Mutations in a minibinder modelled against a pyridoxamine 5'-phosphate oxidase family protein

The starting design is an 87-residue helical minibinder that lies against a pyridoxamine 5'-phosphate oxidase family protein from a Chloroflexota bacterium. Its third and fourth helices supply most of the interface, facing target loops and neighbouring strands, while its second helix reaches one edge of the site. All structures and binding effects described here are computed, and none has been tested by experiment.

Target sequence: MGVTIGNELSTEVLALLQGDRAIVLATVDDQGWPDTAPFSWAVAVDLKTVRVAVNEQVETLRNIRRNGRVRLCVTGGGMTVSVRGHARVVREHMTSTPLATAMVEIHVDEVKNDDVMGRVDGEKLRWDRRHAVAADAAVVAELRSVG

Starting design: MNIYGKDYQKITAEQLADLLINGTYDEILVFYDNVDFSKMSLDKLKKYAKAIKDVWDNNDLDNQGILDLIQDMAFEIQELIEELEAQ

Backbone model:
């Protein structure tokens, strides 16, 4: 029988969500179907708050503006965790990117352990990004800076 | 556009815009992996930056991988422009 493990991120999950790991965000499309997309600029800024930088042109933003219910799947560090929350756009144009990128804030409602029989290693979901480590740091700093 | 085997340093800003709008992820990646923006003039970099921003702002681009490549390219070009203007 599945068990909700809480209504806050664990410190272990917070340590995983530092803007350098691919996560999958599920949103609800205009026909009520789940829509998923991967993001790497996802930061847990505290135990109840995740912020994500989202390129302006993706369907994910349109879905969130229509329906803020979201679920975030986090894999890695020997864990698989599903985070349910409500998302909203808190900054339409982030200043740390040259091309229009929105800041999405997710208020965490429920955290669920999805570990079943093995452990999922998120290394298979990494993209070999070229190379703008300083730019990634600037984006992460902006995601952390909204108080 | 067939980008394979081209002289990437000679791609115009208009050709880049066409590649970004109509190209596949692999075609855009081949261009980005092989172009050297640091060898371009300030004027050409500025034309590239404007073309990229126009593509981003005025087109319905819905592939997250392509969007990530375009944003990375824009970061690199912006850094080079800022370096050249600071001299």
């Amino acid at each position: 029988m599945g068990v909700t493990i809480g209504n806050e991120l664990s410190t272990e999950v917070l340590a995983l969500l530092q803007g350098d790991r691919a996560i999958v965000l599920a949103t609800v499309d205009d026909q009520g179907w789940p829509d998923t997309a991967p993001f790497s600029w996802a930061v847990a800024v505290d135990l109840k708050t995740v912020r994500v930088a989202v390129n302006e042109q993706v369907e994910t933003l349109r879905n969130i503006r229509r329906n803020g219910r979201v679920r975030l799947c986090v894999t890695g560090g020997g864990m698989t965790v599903s985070v349910r929350g409500h998302a909203r756009v808190v900054r339409e144009h982030m200043t740390s990117t040259p091309l229009a990128t929105a800041m999405v804030e997710i208020h965490v409602d429920e955290v669920k352990n999805d570990d079943v029989m093995g452990r999922v290693d998120g290394e298979k979901l990494r993209w070999d990004r070229r190379h703008a480590v300083a730019a990634d740091a600037a984006v992460v700093a902006e995601l952390r800076s909204v108080g | 556009m067939n980008i394979y085997g081209k002289d990437y340093q000679k791609i115009t800003a208009e050709q880049l815009a066409d590649l970004l709008i109509n190209g596949t992820y692999d075609e855009i990646l081949v261009f980005y992996d092989n172009v050297d923006f640091s060898k371009m003039s300030l004027d050409k970099l500025k034309k590239y930056a404007k073309a990229i921003k126009d593509v981003w702002d005025n087109n319905d681009l819905d592939n997250q991988g392509i969007l990530d490549l375009i944003q990375d390219m824009a970061f690199e070009i912006q850094e080079l422009i800022e370096e050249l203007e600071a001299q």

Each round mutates the binder and compares the variant with the parent sequence, the best design up to that point.

Round 1 introduces p.Trp56Val in the third helix. The tryptophan rests against target Asn55, Leu99 and Ala100 and hydrogen-bonds with target Gln57 and Ala100. The result is a large predicted loss, with no reliable placement of the binder. Valine probably cannot fill the space left by the indole ring, and its side chain donates no hydrogen bond.

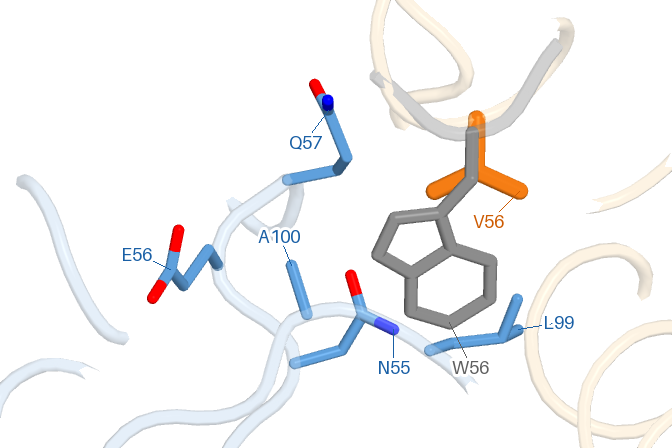
The site of p.Trp56Val near target Asn55, Gln57, Leu99 and Ala100, with the old side chain gray, the new one orange and target residues blue. These views use one predicted model apiece and draw its polar contacts as dashes; a bond that most other predictions lack is treated as absent in the text.

Round 2 applies p.Asn63Asp to a loop residue with no lasting target contact. Predicted affinity is essentially unchanged. The aspartate also stays clear of the target, and although binder Asp62 gains a salt bridge to target Arg62, it approaches the like charge of target Glu59, which may offset the benefit.

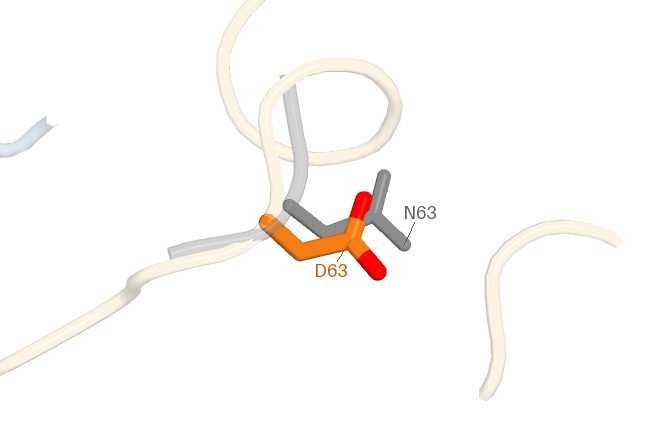
The site of p.Asn63Asp, with no target residue close enough to be drawn.

In round 3, p.Tyr32Asp replaces a second-helix residue that leans on target Arg130 and hydrogen-bonds to it through its own backbone. Predicted binding stays about the same. The aspartate forms a salt bridge with that arginine, apparently an even exchange.

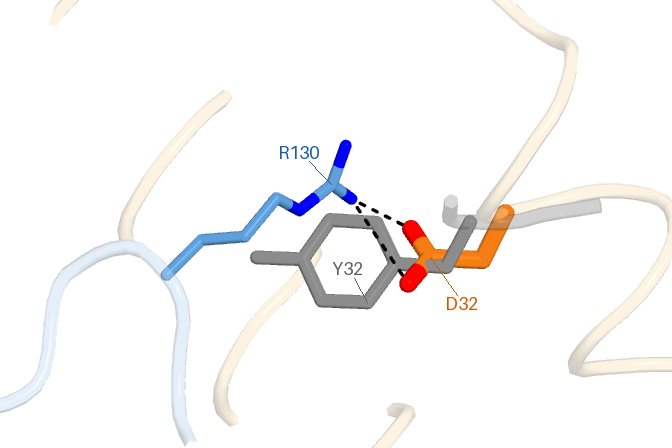
The site of p.Tyr32Asp beside target Arg130.

Round 4 combines p.Tyr32Glu, at the same Arg130 contact, with p.Phe75Gln in the fourth helix, where the phenylalanine nestles among target Trp41, Ser96, Thr97, Pro98 and Ala135. Predicted binding is much weaker, and the pose is uncertain. Since position 32 has already accepted an acid, losing the ring from this largely nonpolar pocket is the likelier cause, though neither mutation is tested alone.

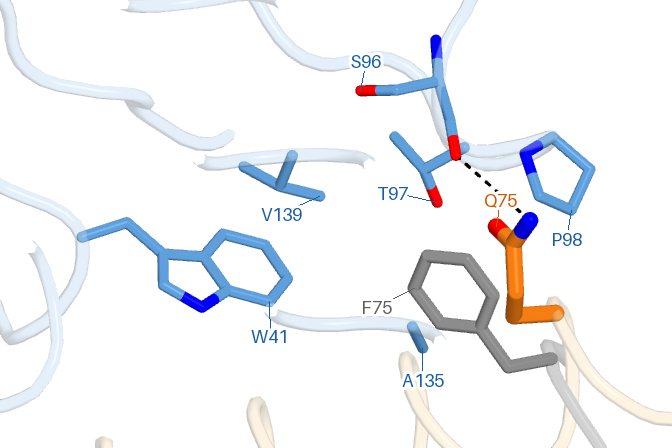
The site of p.Phe75Gln among target Trp41, Ser96, Thr97, Pro98, Ala135 and Val139.

Round 5 tests p.Glu76Asn, replacing a fourth-helix glutamate that forms a salt bridge with target Arg130. There is no appreciable predicted change. The asparagine only grazes target His131. The salt bridge seems dispensable, although new contacts from binder Asp62 and Gln64 may compensate for it.

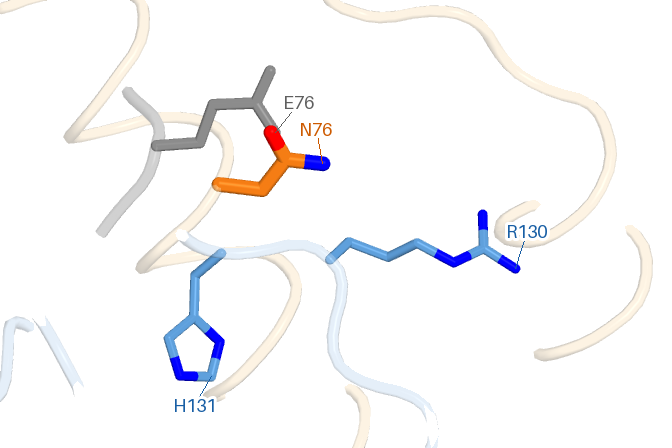
The site of p.Glu76Asn near target Arg130 and His131.

Round 6 pairs p.Asp68Leu with p.Glu76Met, both in the fourth helix. The aspartate hydrogen-bonds to target Asn55, and the glutamate pairs with target Arg130. Predicted affinity decreases sharply, leaving no dependable model of the complex. Removing both acids beside an arginine-rich target loop may be costly. Round 5 casts more suspicion on position 68, but does not isolate its effect.

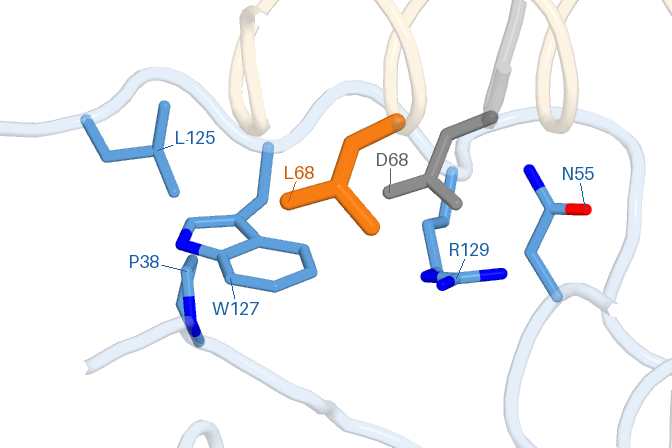
The site of p.Asp68Leu near target Asn55, Trp127 and Arg129.

Round 7 brings together p.Tyr32Lys, at the contact with target Arg130, and p.Gln71Trp. Gln71, in the fourth helix, lies against target Pro98 and Leu99 and hydrogen-bonds to target Asn55, Thr101 and the Leu99 backbone. A large predicted loss follows, without a trustworthy pose. Lysine may repel the arginine, tryptophan may be too bulky for its site, or both may contribute.

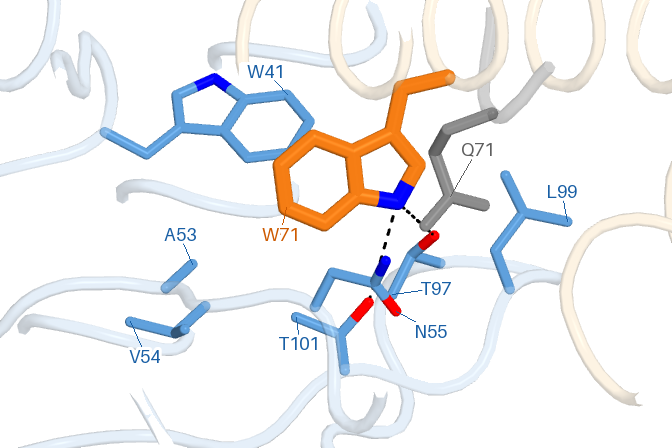
The site of p.Gln71Trp among target Trp41, Asn55, Thr97, Leu99 and Thr101.

In round 8, p.Lys53Trp alters a third-helix residue that just brushes target Leu99. Predicted binding is far weaker, and the binder's position is unresolved. So light an original contact does not explain this, though a large ring might crowd the target loop or disturb the binder itself.

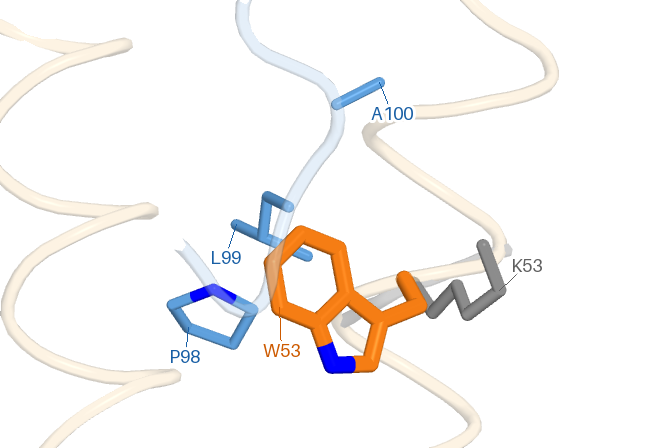
The p.Lys53Trp variant laid onto the earlier design's pose, near target Pro98, Leu99 and Ala100.

Round 9 makes p.Ala74Val in the fourth helix, where alanine sits against target Pro98 and Leu99. Predicted affinity decreases, and the pose becomes unreliable. There may be too little room for a branched side chain, and valine is also less suited to a helix.

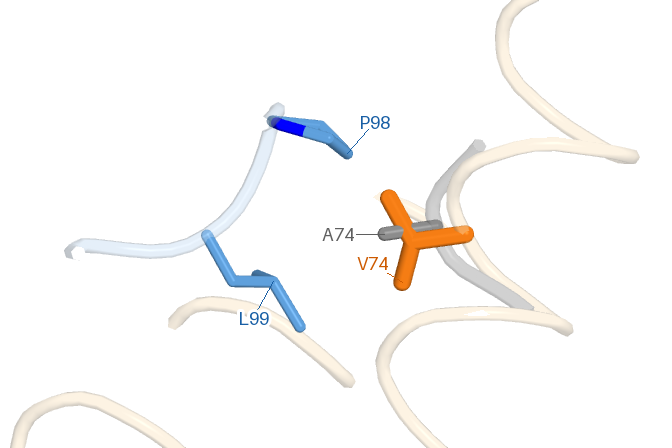
The site of p.Ala74Val beside target Pro98 and Leu99.

One helical turn further on, round 10 introduces p.Gln78Thr at a residue in marginal contact with target Pro98. Predicted affinity holds level. Threonine makes a similarly faint contact, consistent with a peripheral position.

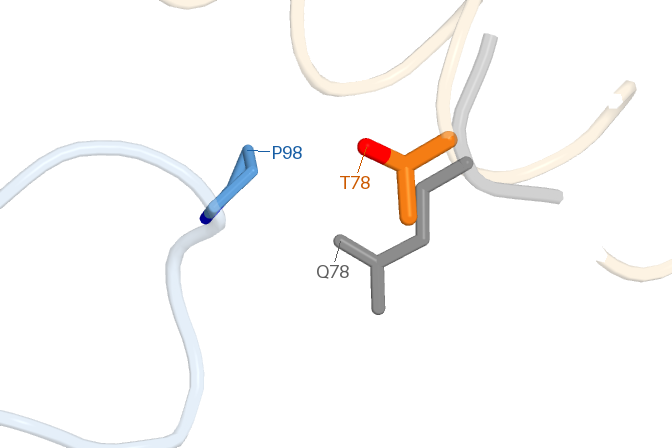
The site of p.Gln78Thr near target Pro98.

Round 11 turns to p.Asn59Glu, in a binder loop that skims target Gln57. The predicted effect is negligible. Glutamate is just as loosely engaged, and its charge appears to find no partner. None of the mutations so far is carried forward.

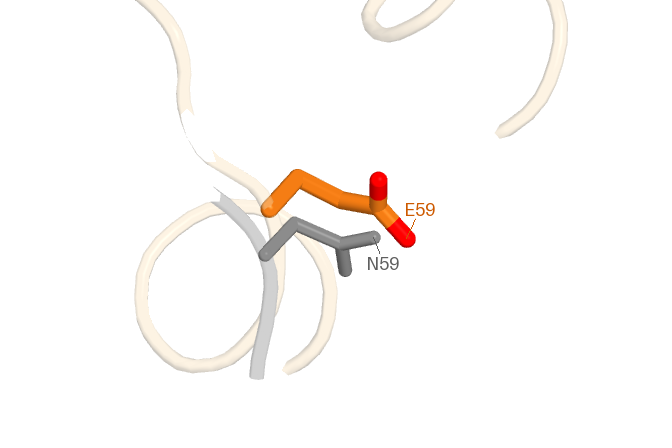
The site of p.Asn59Glu, with no target residue close enough to be drawn.

Round 12 tests p.Gln64Tyr in the fourth helix, where glutamine lightly contacts target Pro38, Phe39, Asn55 and Val58. This yields a predicted gain, and the variant becomes the parent sequence. Tyrosine settles against target Ala37, Pro38, Phe39 and Val58 and hydrogen-bonds to the Pro38 backbone. Its ring probably covers a nonpolar patch that glutamine left underused.

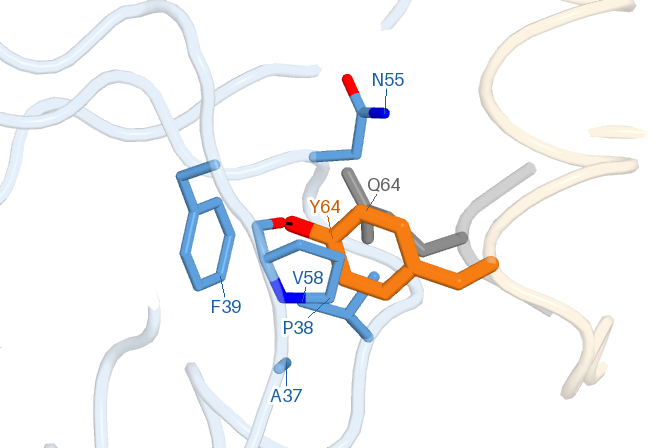
The site of p.Gln64Tyr among target Ala37, Pro38, Phe39, Asn55 and Val58.

Round 13 combines p.Asp60Asn, at a loop residue that grazes target Gln57 and Arg62, with p.Gln78Lys, at the fringe of target Pro98. Predicted affinity increases, and both mutations join the parent sequence. Their own contacts remain faint and do not explain the result. Elsewhere, binder Asp68 gains a hydrogen bond to target Trp127 and binder Asp72 meets target His131, while binder Tyr32 loses its backbone bond to target Arg130. A small shift in seating may be responsible, but neither mutation can be credited alone.

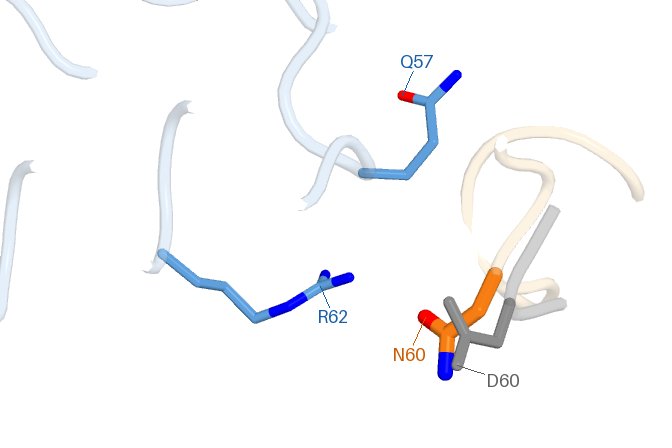
The site of p.Asp60Asn near target Gln57 and Arg62.

Round 14 introduces p.Gln71Met. In the current parent sequence, the glutamine touches target Pro98 and Leu99 and hydrogen-bonds to target Thr101 and the Leu99 backbone. Predicted binding is stronger, and the mutation is kept. Methionine gives up those hydrogen bonds but fits against target Trp41, Thr97, Pro98 and Leu99. The pocket appears to prefer a flexible nonpolar chain, which may fit where the rigid tryptophan of round 7 could not.

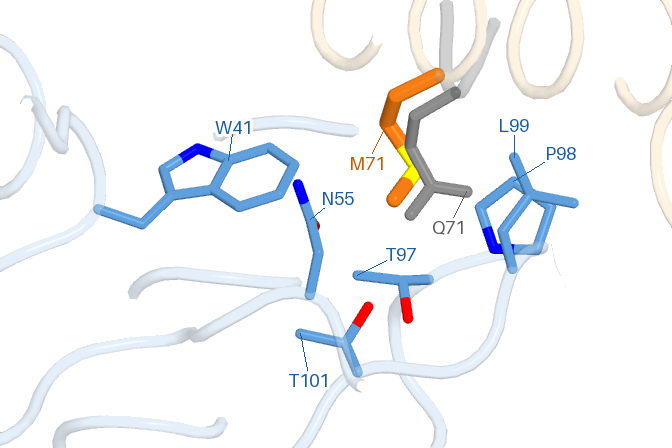
The site of p.Gln71Met among target Trp41, Asn55, Thr97, Pro98, Leu99 and Thr101.

Round 15 pairs p.Asp62Gly with p.Glu79Val. The loop aspartate brushes target Val58 and Glu59, and the fourth-helix glutamate brushes target Ala132 and Ala135. The pair brings a predicted loss. Neither new residue holds a target contact, and amid other rearrangements binder Asp68 loses its bond to target Trp127. Glycine might loosen the loop or valine weaken the helix, but their effects cannot be separated.

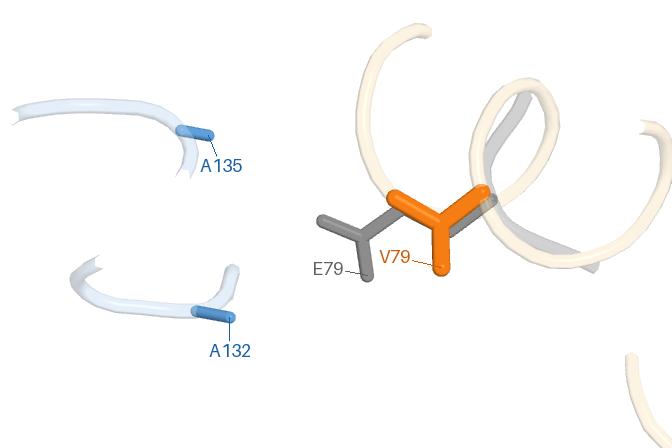
The site of p.Glu79Val near target Ala132 and Ala135.

In round 16, p.Tyr64Arg replaces the ring that covers target Ala37, Pro38, Phe39 and Val58 and now hydrogen-bonds to target Thr60. Predicted affinity decreases greatly. Arginine bonds to the target Pro38 backbone but loses the nonpolar contacts, and binder Asp68 parts from target Trp127. This suggests that tyrosine's advantage lies mainly in its ring rather than in hydrogen bonding.

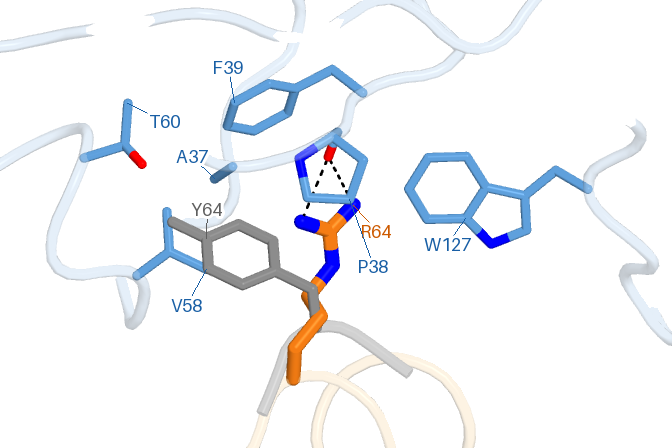
The site of p.Tyr64Arg near target Ala37, Pro38, Phe39, Val58, Thr60 and Trp127.

Round 17 applies p.Asp72Ala to a fourth-helix residue that lies against target Arg130 and hydrogen-bonds to target His131. Predicted binding is weaker. Alanine makes no lasting contact, and the links from binder Asp33 to target Arg130 and binder Asp68 to target Trp127 also disappear. The aspartate probably helps hold a polar network along this loop.

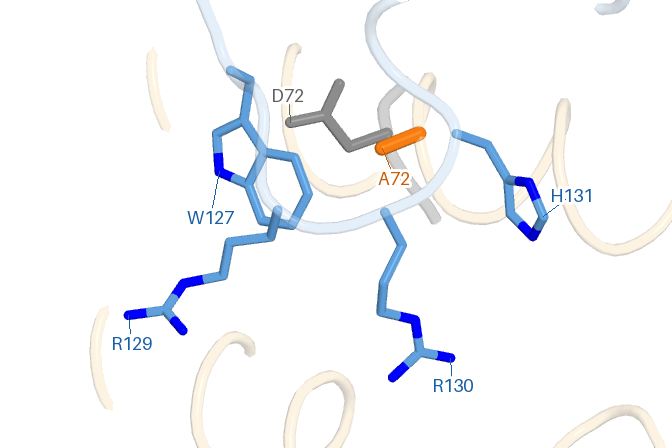
The site of p.Asp72Ala near target Trp127, Arg129, Arg130 and His131.

Round 18 tests p.Tyr32Phe, where the tyrosine rests against target Arg130. Predicted affinity scarcely moves, and the parent sequence is retained. Phenylalanine makes the same contact, so the hydroxyl seems to add little.

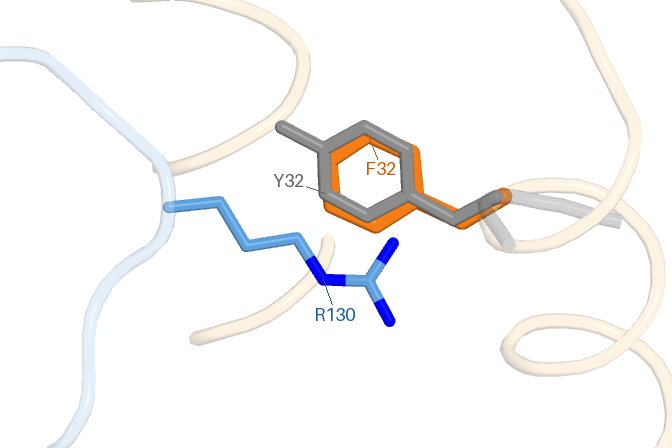
The site of p.Tyr32Phe beside target Arg130.

The best design is the product of round 14, carrying p.Asp60Asn, p.Gln64Tyr, p.Gln71Met and p.Gln78Lys. Its predicted binding is much stronger than that of the starting design, and its interface is modelled with confidence.

Final design: MNIYGKDYQKITAEQLADLLINGTYDEILVFYDNVDFSKMSLDKLKKYAKAIKDVWDNNNLDNYGILDLIMDMAFEIKELIEELEAQ

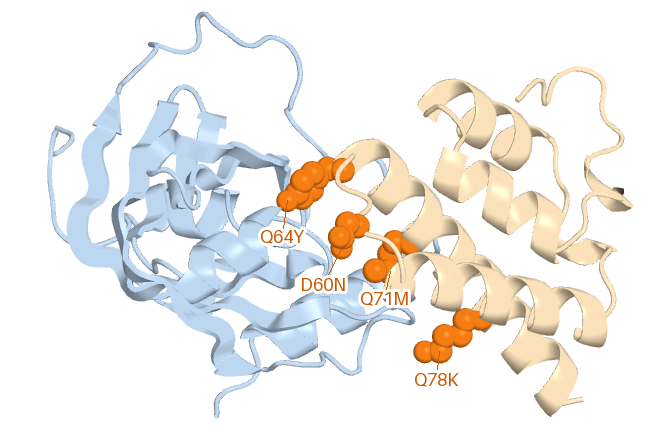
The whole final complex, with the target pale blue, the binder pale orange and side chains that differ from the start shown as orange spheres.

Against this target, the predictions favor a nonpolar core of well-matched side chains. Binder Trp56 spans target Asn55, Gln57, Leu99 and Ala100, and Tyr64 covers the target patch around Pro38 and Phe39. Flexible Met71 and aromatic Phe75 fill the space by target Trp41, Thr97 and Pro98, while little Ala74 lies close to target Pro98 and Leu99. Beside this core, the predictions favor acids at binder positions 68 and 72, facing the target loop from Trp127 to His131, although the evidence for Asp68, like that for Phe75, comes from a paired mutation.

Binder positions 32, 59, 63, 76 and 78 tolerate the single substitutions tried. The predictions argue against shrinking Trp56 or Asp72, enlarging Ala74, and placing arginine at 64 or tryptophan at 53. Less certainly, they also disfavor tryptophan at 71 and a positive charge facing target Arg130.